The target, an amidohydrolase-related domain-containing protein, offers a site built mostly from loops. Exposed backbone alternates with tryptophan, proline and aliphatic side chains, next to a group of histidines and charged residues. A binder has to cover scattered nonpolar patches without stranding the polar groups between them. Here it is a 77-residue minibinder with two helices and a C-terminal loop. All structures and binding changes come from a model's predictions for each variant, and none is measured.

Target sequence: MYSVDAVWDGSAFRGPATYEVDGDILREVRRDGDPRTSASAPAPIHLGGTLIPRLTDHHTHLGLTDQRALFTEGITDAVDLGWIPDVASTWLTDDLDRPAVAIAGALLTSPGGYPVNAGWGPPGSSAELTGPVDARNAVREQVMLGASRIKVALNTEAGGTVDDSTLAAIVEEAASSGVPVTVHAQGEGQVARAIAAGAAQLAHAPFTERIGDADLLRAVAAGMSWVSTLDIHGWGQPTAAFAVAQDNLRRFAAAGGSVLYGTDLGNGPLAVGVNRRELEAIAGCGLDGAALVASIASAPASTWVIGPRFALVPTAPPSDPADLPAWLATATGRTVATLPTSPAVSTSPAVPTSPTLPMSPTVPLSPEEHA

Starting binder: SEAEELKEEAKEEYKEKMEELYLMLKEVLAAGGDDDDENLEKISKLFMKAWQDYDARYLKVVMDYEPENPDFSALTA

The predicted pose of the binder on its target:
Amino acid sequence: MYSVDAVWDGSAFRGPATYEVDGDILREVRRDGDPRTSASAPAPIHLGGTLIPRLTDHHTHLGLTDQRALFTEGITDAVDLGWIPDVASTWLTDDLDRPAVAIAGALLTSPGGYPVNAGWGPPGSSAELTGPVDARNAVREQVMLGASRIKVALNTEAGGTVDDSTLAAIVEEAASSGVPVTVHAQGEGQVARAIAAGAAQLAHAPFTERIGDADLLRAVAAGMSWVSTLDIHGWGQPTAAFAVAQDNLRRFAAAGGSVLYGTDLGNGPLAVGVNRRELEAIAGCGLDGAALVASIASAPASTWVIGPRFALVPTAPPSDPADLPAWLATATGRTVATLPTSPAVSTSPAVPTSPTLPMSPTVPLSPEEHA
Amino acid sequence: SEAEELKEEAKEEYKEKMEELYLMLKEVLAAGGDDDDENLEKISKLFMKAWQDYDARYLKVVMDYEPENPDFSALTA
Repeated sequence: MYSVDAVWDGSAFRGPATYEVDGDILREVRRDGDPRTSASAPAPIHLGGTLIPRLTDHHTHLGLTDQRALFTEGITDAVDLGWIPDVASTWLTDDLDRPAVAIAGALLTSPGGYPVNAGWGPPGSSAELTGPVDARNAVREQVMLGASRIKVALNTEAGGTVDDSTLAAIVEEAASSGVPVTVHAQGEGQVARAIAAGAAQLAHAPFTERIGDADLLRAVAAGMSWVSTLDIHGWGQPTAAFAVAQDNLRRFAAAGGSVLYGTDLGNGPLAVGVNRRELEAIAGCGLDGAALVASIASAPASTWVIGPRFALVPTAPPSDPADLPAWLATATGRTVATLPTSPAVSTSPAVPTSPTLPMSPTVPLSPEEHA
Repeated sequence: SEAEELKEEAKEEYKEKMEELYLMLKEVLAAGGDDDDENLEKISKLFMKAWQDYDARYLKVVMDYEPENPDFSALTA
């Protein structure tokens, strides 16, 4: 058995809590009203710190990312928002030394549209759509390969976009398949098009224009979520795009909009793991305390059963909410196999018993390298 | 501008490398062998390396030529 100082339940930290091992999962032990079960059980190994069932990056490109290092550095769940479908589908395995992966497959775009000619994406990572018929076919193809969402590019600054009838076909076919549509919207009017079409999510907080109040309220009323990705607009350096994105996200959150942590990891000079600057930027949008944690800590189905992947922060939750970004950035991804097995382990943070590499050879972590 | 020319040069070299890697990927997938997972992992590391080289080169141009108004838009996905 293991004990922790706190656990995230999807809305608040609670604890202390005790868990028994059941194969690859942790099952919470309730001690209320049954001292006989507690009295016969071995004393728990005290891990200290905080158990978080899921830490999710809602926007990555895992073809550009060391997935094992990403898990080690605290991300238990990752959403890939565009790659070669036959490669991305291979990430849907139960390999426990990397994040649980959800994929979009190919990015759906117009002929020659973004990202066909962009720098980052390989050939085969885009589906170029000429109309509603091939749009419906492309959606079904991604879902058939295991996509749990559809990625659409609406970027008038880098080529053409699909027309409204094609976009409507994408959203309708995705709904028939039971998966949401996530839109990369860039250029004047493209966010409004995504909202009007009924997209479930924006892949980025809008960064090319101020979103008008009417469209912002329509997005909120539709239950749309926005994936933050604020830090891509400078990696710590102030920029106009960062200011636009942060203002839009601040107003969206203030109106009751759903904000999700994401980084666009794989693009830019960002090290794998929990991005402290991204969390600080989201906090600057007015998400405090539990709301900030909820943006990255996906609600579990239950806190009674955790795993097979989970995050461990080595200390108890900070009393000052301003410390949450730095605190969350110390998280590591764990499984039962990586937990300490010695009953003499102190209340100090657990030392991993497996070779966990905090620094991946694929992406150096240094602020000076990204300035 | 000189910066725009250097960025385009970096992008062209990166795209050529990505096309090479895509052809290798298609060969692995067409073979359909039981070793596909190991071969796909090797190709994934080559994609990551090609990207890291492009990213470093692009950032150097931005830092050297655009210190006042850096343009990171090519690195957004």

## Step 1: K15E

K15, in the binder's first helix, only grazes target N117. With glutamate in its place, the modelled interface deteriorates, and the starting design remains the incumbent. The variant cannot be placed reliably on the target, so its contacts offer no explanation. The charge reversal may be responsible.

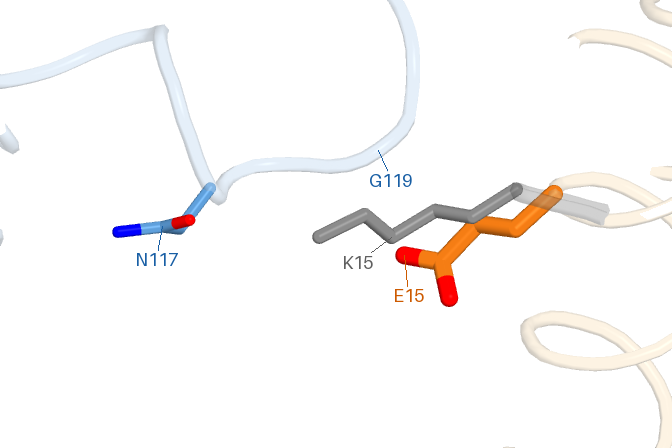
K15E beside target N117 and G119, with the old side chain gray, the new one orange and target residues blue. In every panel, a dashed line is a polar contact in that particular model; the text counts only contacts that most of the models share.

## Step 2: Y54V

This replacement removes an aromatic ring from the binder's second helix, where Y54 brushes target G119. The modelled interface is essentially unchanged, and tyrosine stays. Valine finds no consistent partner, while contacts elsewhere shift both ways: binder D55 gains a hydrogen bond to the target backbone at G268, and binder K11 loses one at target N117. The ring seems to contribute little.

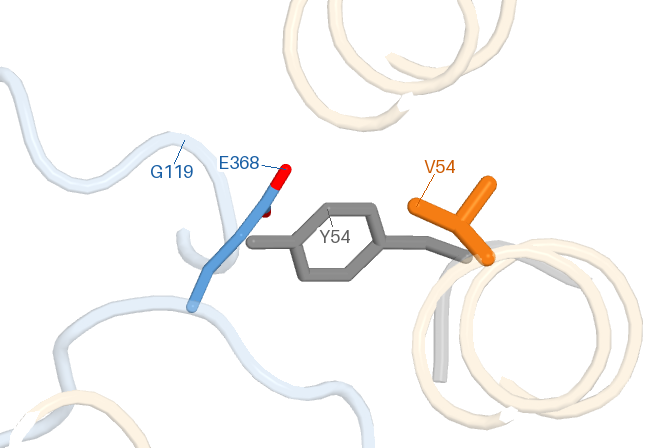
Y54V with target G119 and E368.

## Step 3: L59I

Binder L59, further along the second helix, rests against target P269. Changing it to its isomer isoleucine improves the modelled interface greatly, and this variant becomes the incumbent.

I59 keeps the proline contact and also reaches target W235. Binder D55 gains a hydrogen bond to the backbone of target G268, although binder K11, L25 and L29 each lose a contact. Branching closer to the backbone probably places the same nonpolar volume where it can meet both target rings.

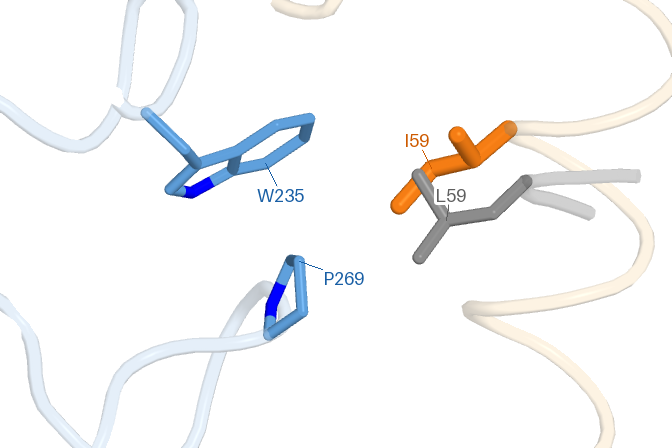
L59I with target W235 and P269.

## Step 4: Y22M

In the first helix, binder Y22 lies across target I84, P123 and G124. The modelled interface deteriorates when methionine replaces it, so the incumbent stands.

M22 retains target I84 and P123 but misses G124. Despite some gains elsewhere, binder Y14 and F47 also lose their packing against target W120 and W83, respectively. A flexible chain probably covers this patch less fully than a broad, rigid tyrosine.

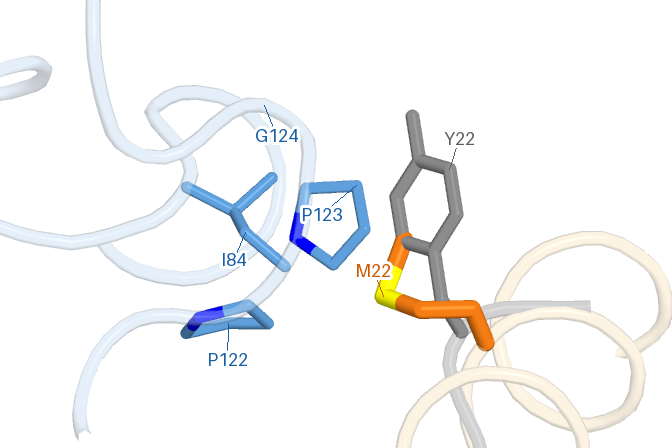
Y22M with target I84, P122, P123 and G124.

## Step 5: Y22F

Phenylalanine removes only the hydroxyl from the tyrosine that spans target I84, P123 and G124. Again the modelled interface deteriorates, and Y22 is kept. The ring still meets I84 and P123, and the only contact lost is with G124. Since methionine misses that glycine too, the likely advantage of tyrosine is the reach or polarity of its hydroxyl.

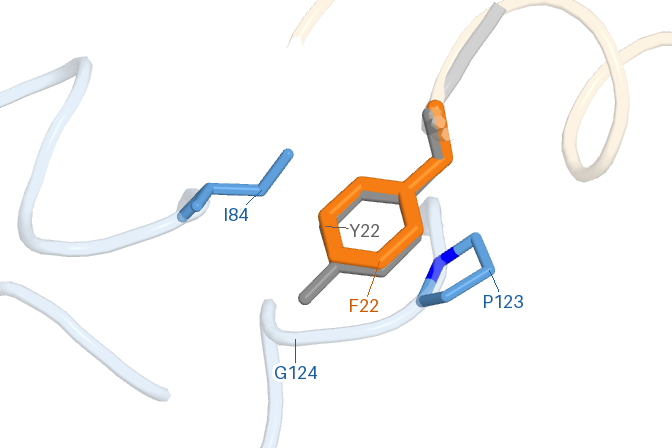
Y22F with target I84, P123 and G124.

## Step 6: M48L

Binder M48 extends from the second helix along target L64, T65 and D66. With leucine, the modelled interface deteriorates sharply, and the replacement is dropped.

L48 has no stable contact with the target, and binder D55 loses its hydrogen bond to target G268. Although the two side chains are similar in size and both nonpolar, leucine is shorter and forked. It apparently cannot follow this loop as an unbranched methionine does.

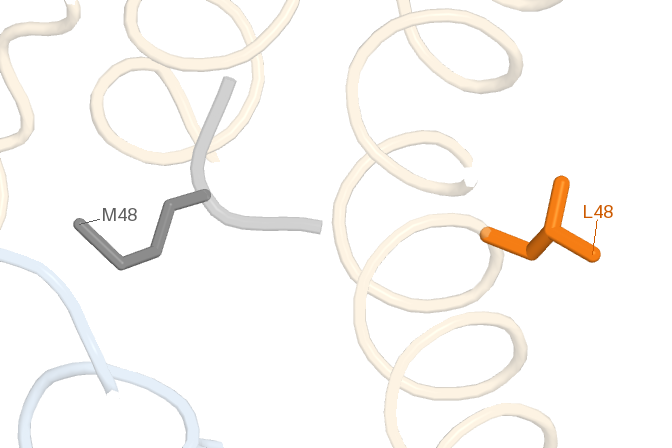
M48L, with the old binder laid onto the new pose and no target residue near enough to draw.

## Step 7: I59G

Glycine deletes the binder side chain that bridges target W235 and P269. The result is a large deterioration in the modelled interface, so I59 stays. No trustworthy arrangement of the complex emerges, which leaves the cause uncertain. Glycine offers nothing to lay against those rings, and its flexibility may also weaken the helix.

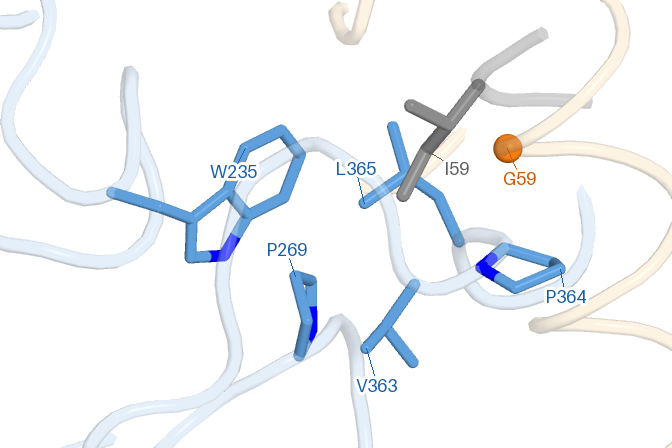
I59G with target W235, P269, V363, P364 and L365.

## Step 8: T76V

In the binder's terminal loop, T76 sits against target F207 and I232 while its backbone hydrogen-bonds to target Y114. Valine exchanges its hydroxyl for a methyl group. The modelled interface improves, and T76V joins L59I in the incumbent.

V76 preserves those contacts and adds target H204, while binder L25 regains target I84. Threonine's hydroxyl had no hydrogen bond to the target, so a nonpolar group of similar shape is plausibly easier to bury here.

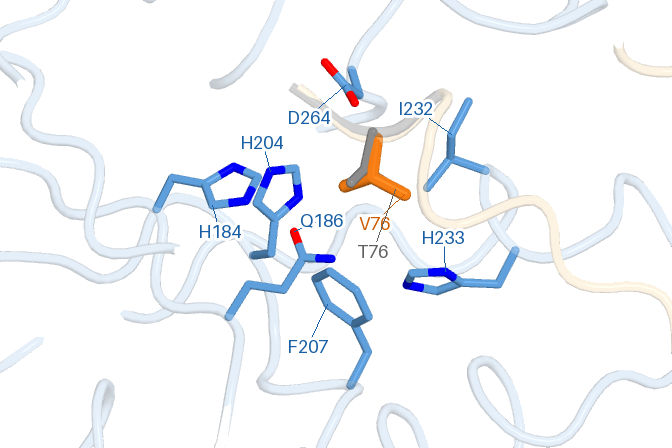
T76V with target residues including H184, H204, F207 and I232.

## Step 9: A77L

The binder's last residue, A77, touches target H61 and W120, and its backbone hydrogen-bonds to target K151, H184 and D264. Enlarging it to leucine leaves the modelled interface about level, and the incumbent keeps alanine.

L77 adds packing against target D264, G266 and N267, and its backbone trades target K151 for H204. Nearby binder residues gain contacts too, but binder Y14 loses its hold on target G119. The gains may be offset by the adjustments needed to fit a larger group.

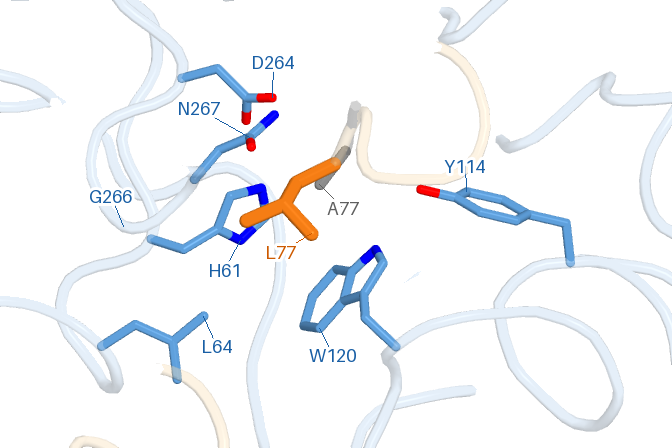
A77L with target residues including H61, W120, D264 and N267.

## Step 10: F47Y

Binder F47, in the second helix, lies against target W83 and P122. Adding a hydroxyl makes no appreciable difference to the modelled interface, and the replacement is not carried forward. Y47 has the same partners, and the backbone of binder A77 picks up a hydrogen bond to target H204. The shared ring probably does the work at position 47.

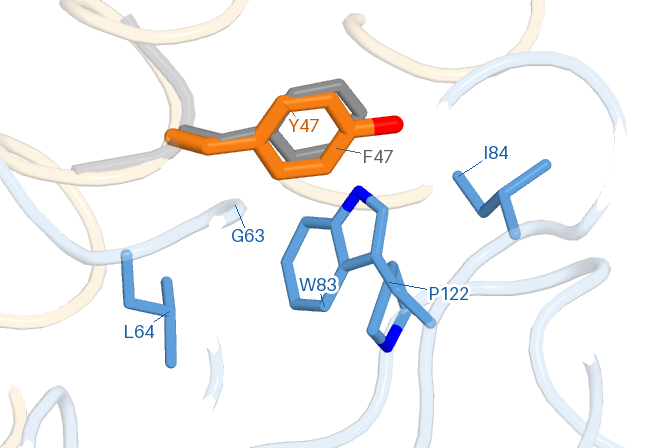
F47Y with target G63, L64, W83, I84 and P122.

## Step 11: Y22M

Methionine now replaces binder Y22 in the incumbent carrying V76, where the tyrosine still covers target I84, P123 and G124. The modelled interface deteriorates in this background too, and tyrosine remains. M22 touches target I84, P122 and P123 but not G124, and binder L25 slips off target I84. The repeat supports the inference that tyrosine's full reach is useful.

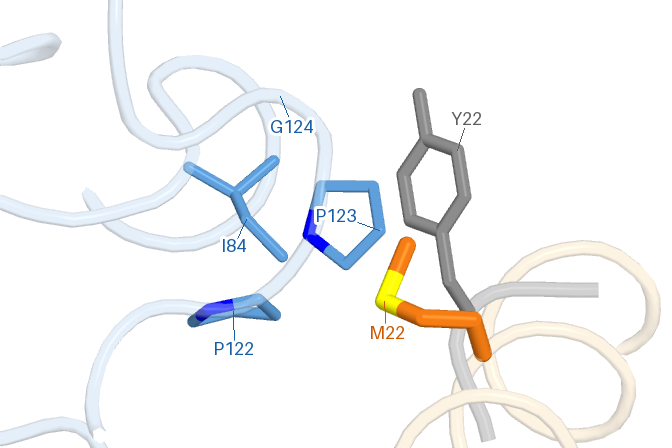
Y22M in the V76 background, with target I84, P122, P123 and G124.

## Step 12: M48W

Tryptophan puts a bulky ring where binder M48 follows target L64, T65 and D66. The modelled interface deteriorates, leaving methionine in place.

W48 keeps all those partners and adds a hydrogen bond to the backbone of target L64, so the contacts do not explain the decline. Taken with leucine, the result suggests that this loop favors a slender, flexible side chain.

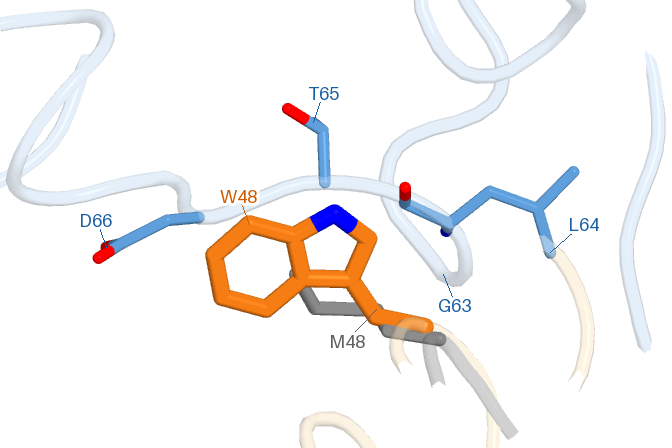
M48W with target G63, L64, T65 and D66.

## Step 13: W51R

Binder W51, in the second helix, contacts target L64, G119, W120 and N267 and hydrogen-bonds to the backbone of target G266. With arginine, the modelled interface improves, and W51R enters the incumbent.

R51 keeps only L64 and N267 of those partners, but now forms a hydrogen bond to N267. Binder E19 also comes against target P123. Arginine may suit this mixed surface because its hydrocarbon stem can rest on leucine while its charged tip meets asparagine.

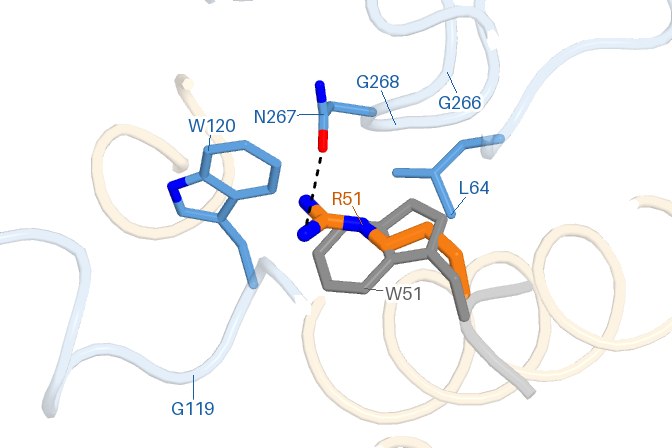
W51R with target residues including L64, W120, G266 and N267.

## Step 14: K11R

Binder K11, in the first helix, makes only glancing contact with target N117 and A118. Arginine preserves its charge. The modelled interface holds roughly steady, and lysine is retained. R11 settles against target A118, a contact that seems too peripheral to matter much.

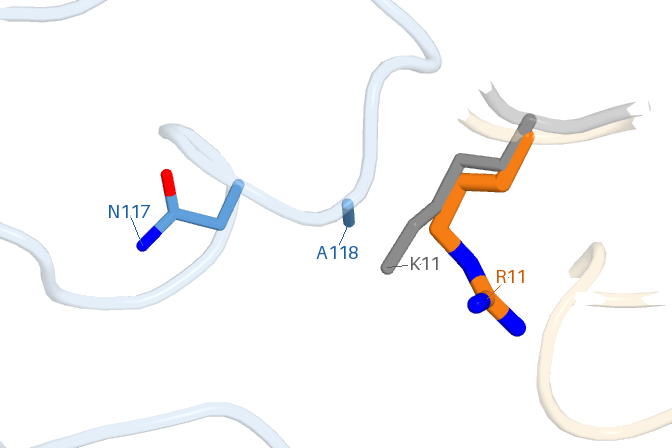
K11R with target N117 and A118.

## The resulting design

The best design of the series is L59I+T76V+W51R. Its modelled interface is greatly improved over the start and is predicted with confidence.

Final binder: SEAEELKEEAKEEYKEKMEELYLMLKEVLAAGGDDDDENLEKISKLFMKARQDYDARYIKVVMDYEPENPDFSALVA

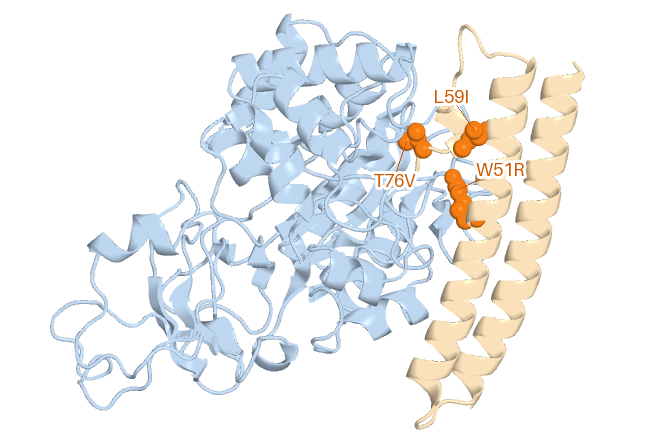
The final complex, with the target pale blue, the binder pale orange and the side chains of I59, V76 and R51 as orange spheres.

## What the target favors

The predictions favor branched nonpolar side chains at two binder positions: isoleucine at 59, against target W235 and P269, and valine at 76, against target H204, F207 and I232. They prefer arginine to tryptophan at binder 51, beside target N267. Binder 48 does best with a flexible methionine along target L64 to D66, and binder 22 with tyrosine over target I84 and P123. That tyrosine's G124 contact is absent from the final model, so it may not be the whole explanation.

Binder Y14, M18, F72 and L75 supply further packing, and binder E41 forms a salt bridge with target R68, but none of these is varied here. Binder positions 11, 47, 54 and 77 each tolerate the one replacement tried, without predicted gain.

The predictions argue against glutamate at binder 15, methionine or phenylalanine at 22, tryptophan at 48 and, most strongly, leucine at 48 or glycine at 59. They favor matching each side chain's shape and polarity to its patch over simply adding bulk or contacts.